Student: The target is an acyl carrier protein from an unclassified Ottowia: MTSPVAHELLRLAQRFFKIDQAAIQPDTPLNAVGDSLDMVDFLADVEAEFGIAISDADLADARSVGDLATVVERLCAEKQAKAGAKVAS

The starting binder is a nanobody: QVQLVESGGGLVQAGGSLRLSCTASGYTSGIKAMAWYRQAPGKERELVAAILVPWFTNYADSVKGRFTISRDNTKNTVSLQMDSLKPEDTAVYYCNALVKLPGRRRPEEFWGQGTQVTVSS

The predicted pose of the binder on its target:
């Protein structure tokens, strides 16, 4: 979990849940980081930080912190591709 | 907004079972999580169970192994299966939803009116 997205996600999680960043690993289950209700608020912070929208479908198979980072990376890439698209001459 | 209507409460003998149901209406597409709380007379309202997605659930220690929360998004319904009921489970049970409303950054809470569960010894 060394991508810039993963690093920023860990920083947000550490601040939100007040946990030591070293205690979070890529295979750490999301439900070990916080409860369901706190996770909704945390995901709102993630959406705001990255300028993305995370759907229930995006979360369906995202069990770990690493899985969430992968979802966020994908959504950021899709956003950048859409924003950077330019009609060729 | 979102309206929540609970059902399934009642009187049951200790060791028995009840299934609570809560149906959401209104702006249900914004619902992010649902939960059950309870409040006994003279006590503070406490979280009983919460669900984000089927694999992401939380329970109060006092109900683990006896209660099961589940959610049917096609019917906008959350259920609480309560087994092995004890007199100390007697309380008003409230449905709760966290809803992301359009134009709002933070989810907002919505509450049902509550349903009474009474467990006799």
């Amino acid at each position: 979990m060394t991508s810039p997205v993963a690093h920023e996600l860990l920083r947000l999680a550490q601040r939100f849940f007040k946990i030591d960043q070293a205690a979070i690993q890529p295979d750490t289950p999301l439900n070990a980081v916080g409860d369901s209700l706190d996770m909704v608020d945390f995901l709102a912070d993630v959406e705001a930080e990255f300028g993305i929208a995370i759907s229930d479908a995006d979360l369906a198979d995202a069990r770990s912190v690493g899985d969430l980072a992968t979802v966020v990376e994908r959504l950021c890439a899709e956003k950048q591709a859409k924003a950077g698209a330019k009609v060729a001459s | 907004q979102v309206q929540l209507v609970e059902s399934g409460g009642g009187l049951v003998q200790a060791g028995g079972s009840l299934r609570l149901s809560c149906t959401a209406s209104g702006y249900t597409s914004g619902i992010k999580a649902m939960a059950w709380y309870r409040q006994a007379p003279g006590k503070e309202r406490e979280l009983v169970a919460a669900i984000l997605v089927p694999w992401f659930t939380n329970y109060a220690d006092s109900v683990k192994g006896r209660f099961t929360i589940s959610r049917d998004n096609t019917k906008n319904t959350v259920s609480l299966q309560m087994d092995s009921l004890k007199p100390e489970d007697t309380a008003v049970y409230y449905c709760n939803a966290l809803v992301k409303l359009p134009g709002r950054r933070r989810p907002e809470e919505f509450w049902g009116q509550g349903t009474q569960v009474t467990v006799s010894s």

How does it sit?

Tutor: All structures and outcomes here are computed, without experimental backing. Numbering is sequential along each chain, and residues are the binder's unless marked as the target's.

Ala35, Tyr37, Leu47, Ala50 and Leu98 surround target Leu37. In CDR2, Trp55 lies against target Leu30, Ala62 and Arg63, Phe56 covers target Leu30, Asn31, Asp35, Ser36 and Met39, and Asn58 hydrogen-bonds to target Ser36. In CDR3, Arg106 forms a salt bridge with target Asp45.

Student: How should A33V/A50I/I51V/F56W rank against this parent?

Tutor: Far below it in predicted binding. The edits enlarge Ala33 and Ala50 near target Leu37, trim Ile51 and enlarge Phe56. Crowding is plausible, but no reliable pose emerges to show it.

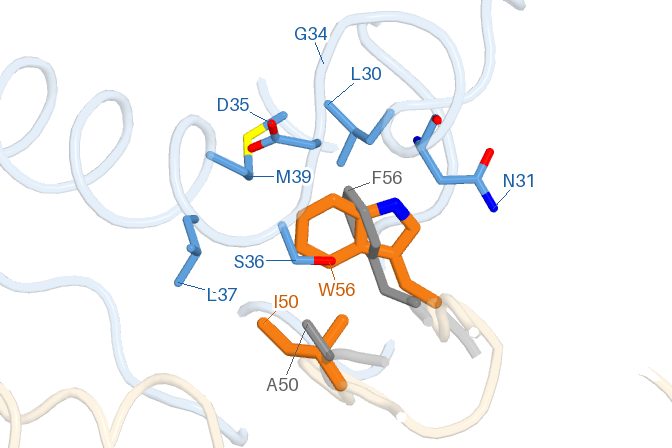
F56W and A50I beside target Leu30, Leu37 and Met39, with old side chains gray, new ones orange and target residues blue. The close-ups each come from a single predicted structure, whose polar contacts are dashed; the text counts only contacts that most of the models share.

Student: Does A50S/W55I/L98F/P107G bind less well than the parent?

Tutor: Yes, far less well, by prediction. All four original residues touch the target, including Pro107 against target Val40 and Ala44. The variant cannot be placed confidently, and no single edit can be blamed.

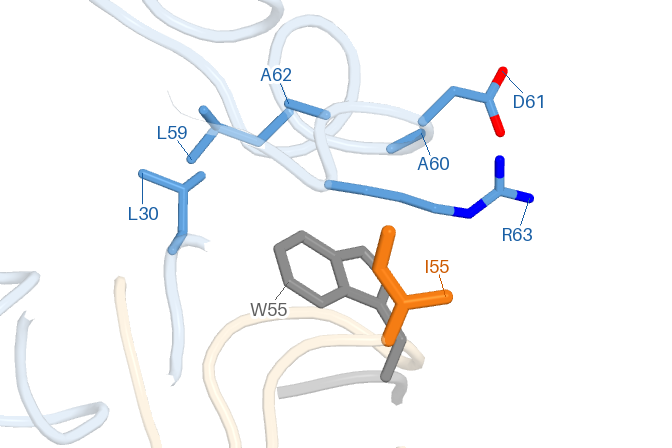
W55I beside target Leu30, Ala62 and Arg63.

Student: Is F56W alone predicted to bind more strongly?

Tutor: No, more weakly. Tryptophan keeps the backbone hydrogen bond to target Ser36 but stops packing against target Asp35 and Ser36. The larger ring seems to fit less well.

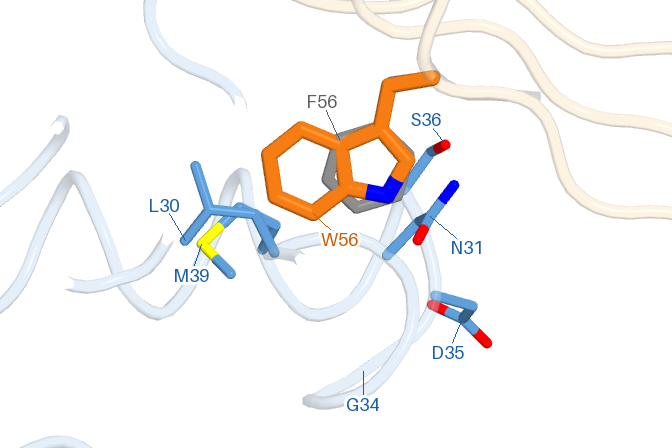
F56W beside target Leu30, Asp35, Ser36 and Met39.

Student: Where does G30S/P54E/T57A/L98K rank?

Tutor: Above the parent in predicted binding, so it becomes the new parent. In CDR3, Lys98 keeps leucine's contacts with target Leu37 and Val40 and adds a salt bridge to target Asp41. A greasy stem with a charged tip suits that boundary. The other edited residues make no lasting contact, so lysine is the likeliest cause, though it is not isolated.

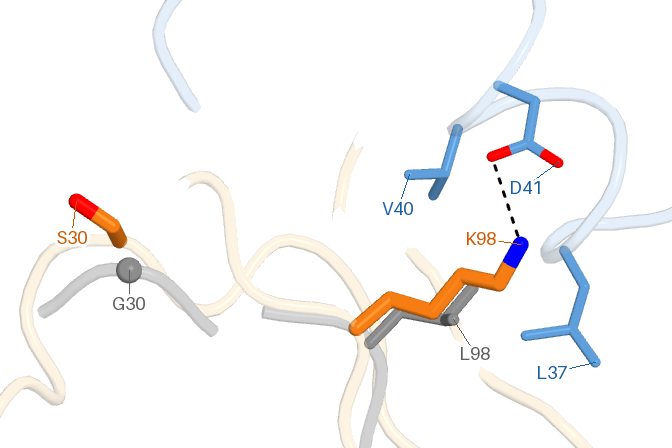
L98K and G30S, with target Leu37, Val40 and Asp41.

Student: Does A35P/N58H/K100R/P107T bind less well?

Tutor: Yes, predicted binding is far weaker. Pro35 meets target Leu37, His58 keeps the hydrogen bonds to target Ser36, and Arg100 retains a salt bridge to target Glu47. However, Thr107 loses proline's contact with target Val40, and Arg105 loses a salt bridge to target Asp45. A shift in CDR3 may contribute.

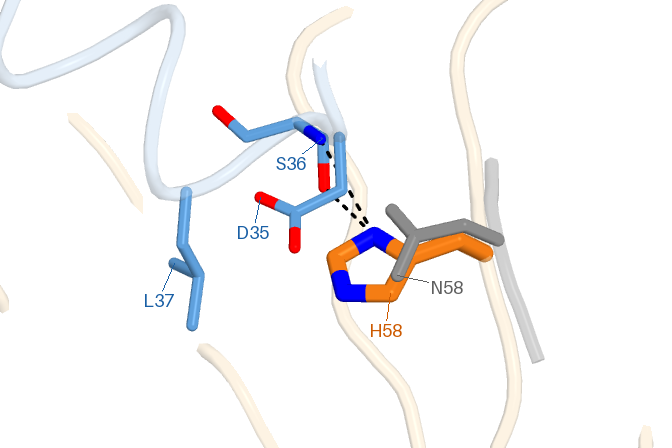
N58H beside target Asp35, Ser36 and Leu37.

Student: Is S29F/N58D/R105P predicted to bind more strongly?

Tutor: Yes, and all three edits carry forward. Asp58 keeps the hydrogen bonds to target Ser36 and now packs against it too. Phe29 makes no stable contact, and Pro105 gives up arginine's salt bridge to target Asp45, so the contacts don't readily explain the gain.

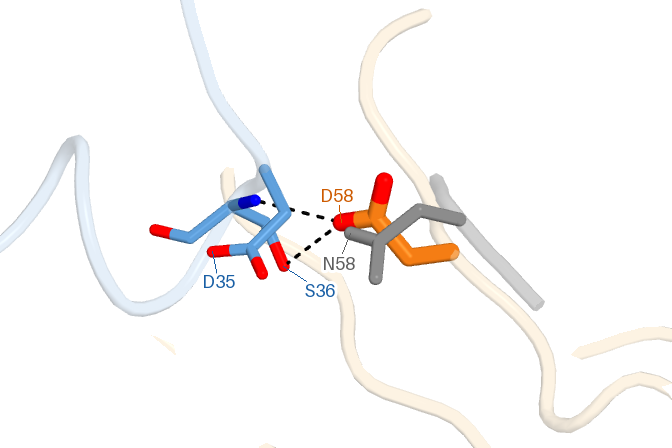
N58D beside target Asp35 and Ser36.

Student: How does K32R/L52I/W55T/R106Y compare with the new parent?

Tutor: It is predicted far below. Arg32 preserves lysine's contacts and Ile52 adds some, but Thr55 reaches only target Arg63, losing tryptophan's broad packing and hydrogen bonds to the target backbone. Tyr106 trades the salt bridge with target Asp45 for a hydrogen bond. Either loss could matter.

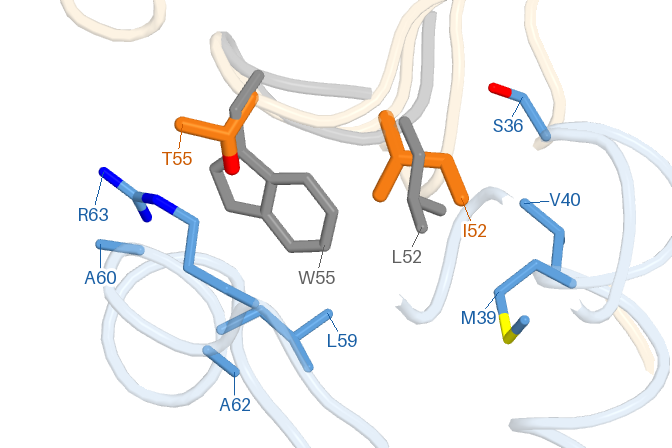
W55T and L52I beside target Met39, Ala60 and Arg63.

Student: Does F56N/D58A/R106N/P107W bind less well?

Tutor: Yes, far less well in the prediction, with no dependable pose. The edits remove an aromatic ring, a partner for target Ser36 and the charge facing target Asp45, while adding bulk at 107. Their effects cannot be separated.

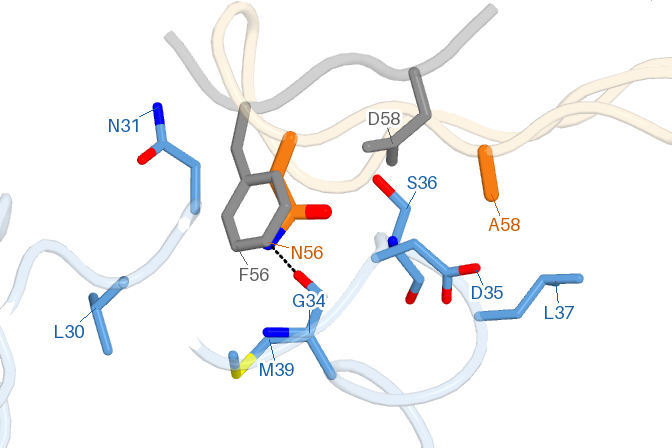
F56N and D58A beside target Asp35, Ser36 and Met39.

Student: Is F56L expected to bind more strongly?

Tutor: No, more weakly. Leucine still touches target Asn31, Ser36 and Met39 but misses target Leu30 and Asp35. Since tryptophan also falls short, phenylalanine's size and shape seem to matter beyond hydrophobicity.

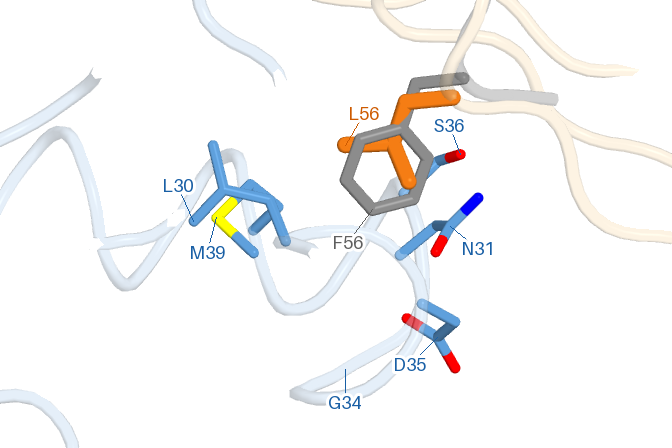
F56L beside target Leu30, Asn31 and Met39.

Student: How should I31L/A50V/I51L rank?

Tutor: Below the parent, as modelled. Leu31 gains target Leu43, Val50 adds target Ser36, and Leu51 stays peripheral. Meanwhile Lys32 leaves target Val40, and Trp55 loses its hydrogen bond to target Leu59. These mixed changes offer no clear cause.

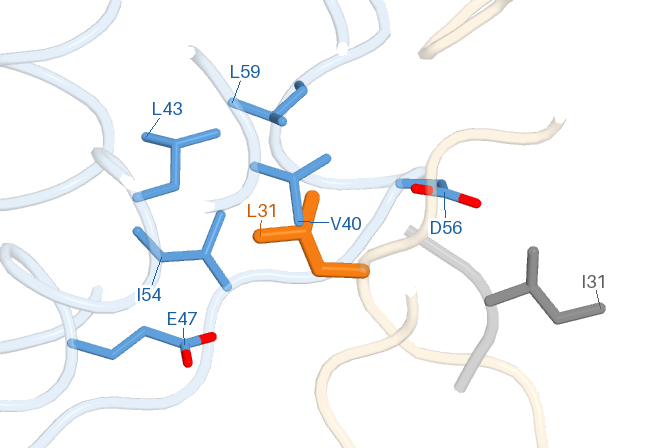
I31L beside target Val40, Leu43 and Asp56, with the old binder laid onto the new pose.

Student: Does D58P bind less well?

Tutor: Yes, computed binding falls sharply. Both the side-chain and backbone hydrogen bonds of target Ser36 to this position vanish, and Trp55 loses its hold on target Ala60 and Ala62. Proline lacks a polar side chain and a backbone NH, and may also distort CDR2.

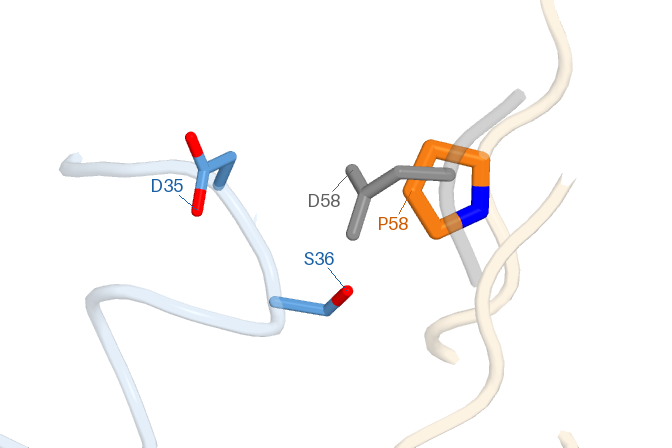
D58P beside target Asp35 and Ser36.

Student: Is L52F/F56I/K98L predicted to bind more strongly?

Tutor: No, far more weakly. Phe52 extends to target Leu43 and Leu59, but Ile56 loses packing on target Asp35, Ser36 and Met39, and Leu98 cannot pair with target Asp41. Trp55 also loses its hydrogen bonds. The added packing apparently cannot compensate.

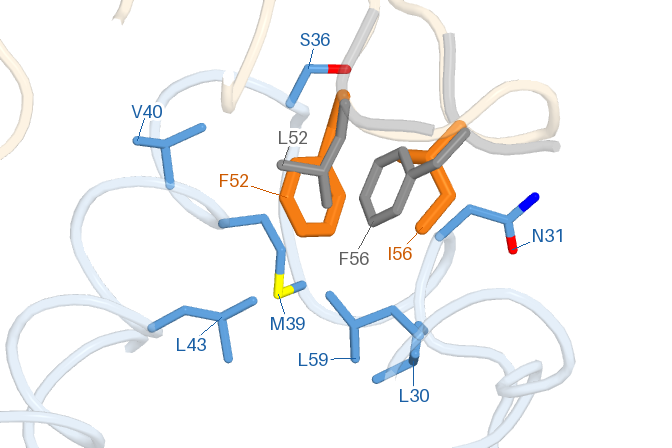
F56I and L52F beside target Leu30, Met39 and Leu43.

Student: Where does I31V/K32Q/F56W/P107E rank?

Tutor: Below the parent in predicted binding. Val31 gains contacts around target Leu43, but Gln32 loses a salt bridge to target Glu47, and Glu107 puts negative charge beside target Asp41. Trp56 keeps phenylalanine's contacts here, though it was unfavorable alone. It and charge repulsion are both plausible causes.

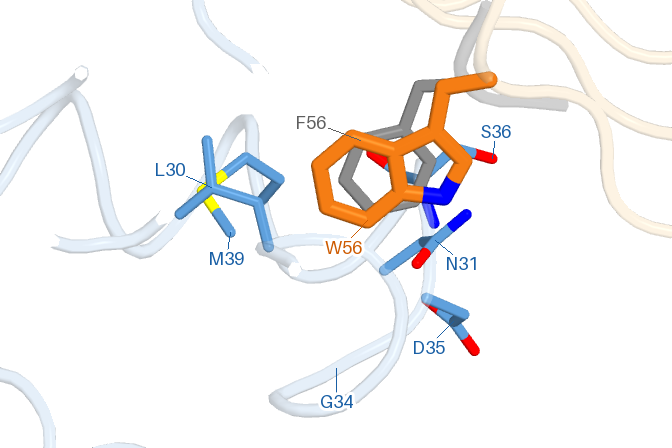
F56W beside target Asn31, Asp35 and Met39.

Student: Does I51Y/V53Y/W55K/D58Q bind less well?

Tutor: Yes, it is predicted to be far weaker, and its placement is uncertain. CDR2 takes on two bulky tyrosines, loses the ring facing target Ala62 and lengthens the partner of target Ser36. Any of these could disturb the fit.

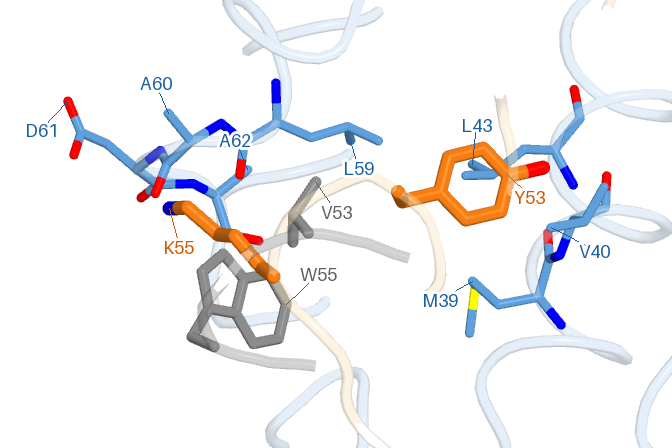
W55K and V53Y beside target Met39, Leu59 and Ala62, with the variant laid onto the earlier design's pose.

Student: Is K32N predicted to bind more strongly?

Tutor: Yes, and it becomes the parent. In CDR1, Asn32 only grazes the target, giving up lysine's salt bridge to target Glu47 and hydrogen bond to target Ile54. Its neighbor Ile31, however, now rests on target Val40, Leu43 and Glu47. The shorter side chain may let the loop settle onto that largely hydrophobic patch.

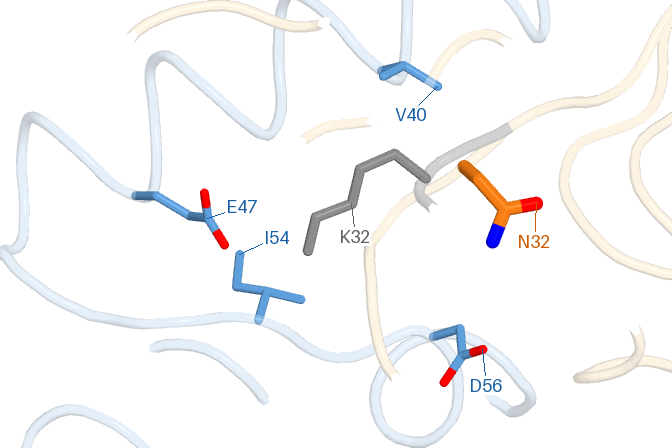
K32N beside target Val40, Glu47, Ile54 and Asp56.

Student: How should F29L/F56Y/P107E rank against that parent?

Tutor: Below it, by prediction. Leu29 remains marginal, while Tyr56 keeps the ring's packing and adds hydrogen bonds to the backbone of target Leu30 and Gly34. Glu107 loses proline's contacts with target Val40 and Ala44 and again approaches target Asp41, whose salt bridge with Arg106 disappears. Repulsion is a reasonable suspect, but tyrosine's own effect is unresolved.

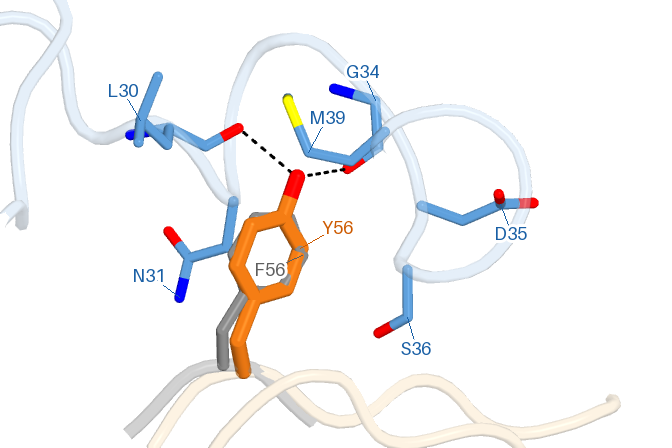
F56Y beside target Leu30, Gly34 and Ser36.

Student: Which design is best overall?

Tutor: The one carrying S29F/G30S/K32N/P54E/T57A/N58D/L98K/R105P, predicted to bind far better than the start, with a confidently modelled interface: QVQLVESGGGLVQAGGSLRLSCTASGYTFSINAMAWYRQAPGKERELVAAILVEWFADYADSVKGRFTISRDNTKNTVSLQMDSLKPEDTAVYYCNAKVKLPGRPRPEEFWGQGTQVTVSS

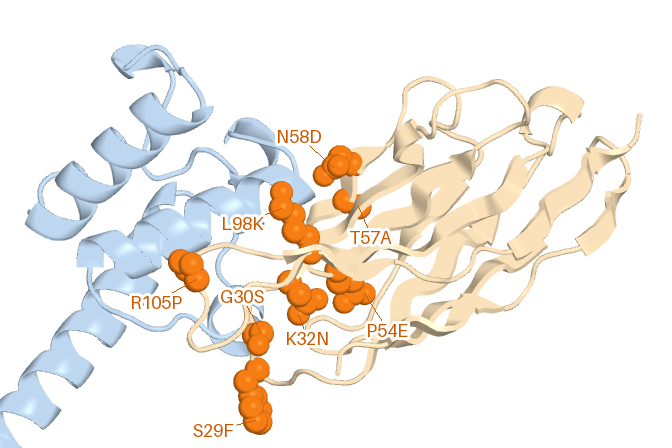
The final complex, with the target pale blue, the binder pale orange and side chains that differ from the start as orange spheres.

Student: What does this target want from a binder?

Tutor: The predictions favor hydrophobic packing edged with polar contacts. In CDR2, that means tryptophan at 55 against target Leu30, Ala62 and Arg63, phenylalanine at 56 between target Leu30 and Met39, and a compact hydrogen-bonding residue such as aspartate at 58 for target Ser36. Ala35, Leu47 and Ala50 cradle target Leu37, while Ile31 covers target Val40 and Leu43, with the shorter asparagine favored over lysine at 32.

In CDR3, they favor positive side chains at 98, 100 and 106 facing target Asp41, Glu47 and Asp45, and proline at 107 against target Val40. They disfavor proline at 58 and leucine or tryptophan at 56. Less certainly, since those edits come in groups, they also disfavor replacing Trp55, enlarging Ala50 or putting an acid at 107.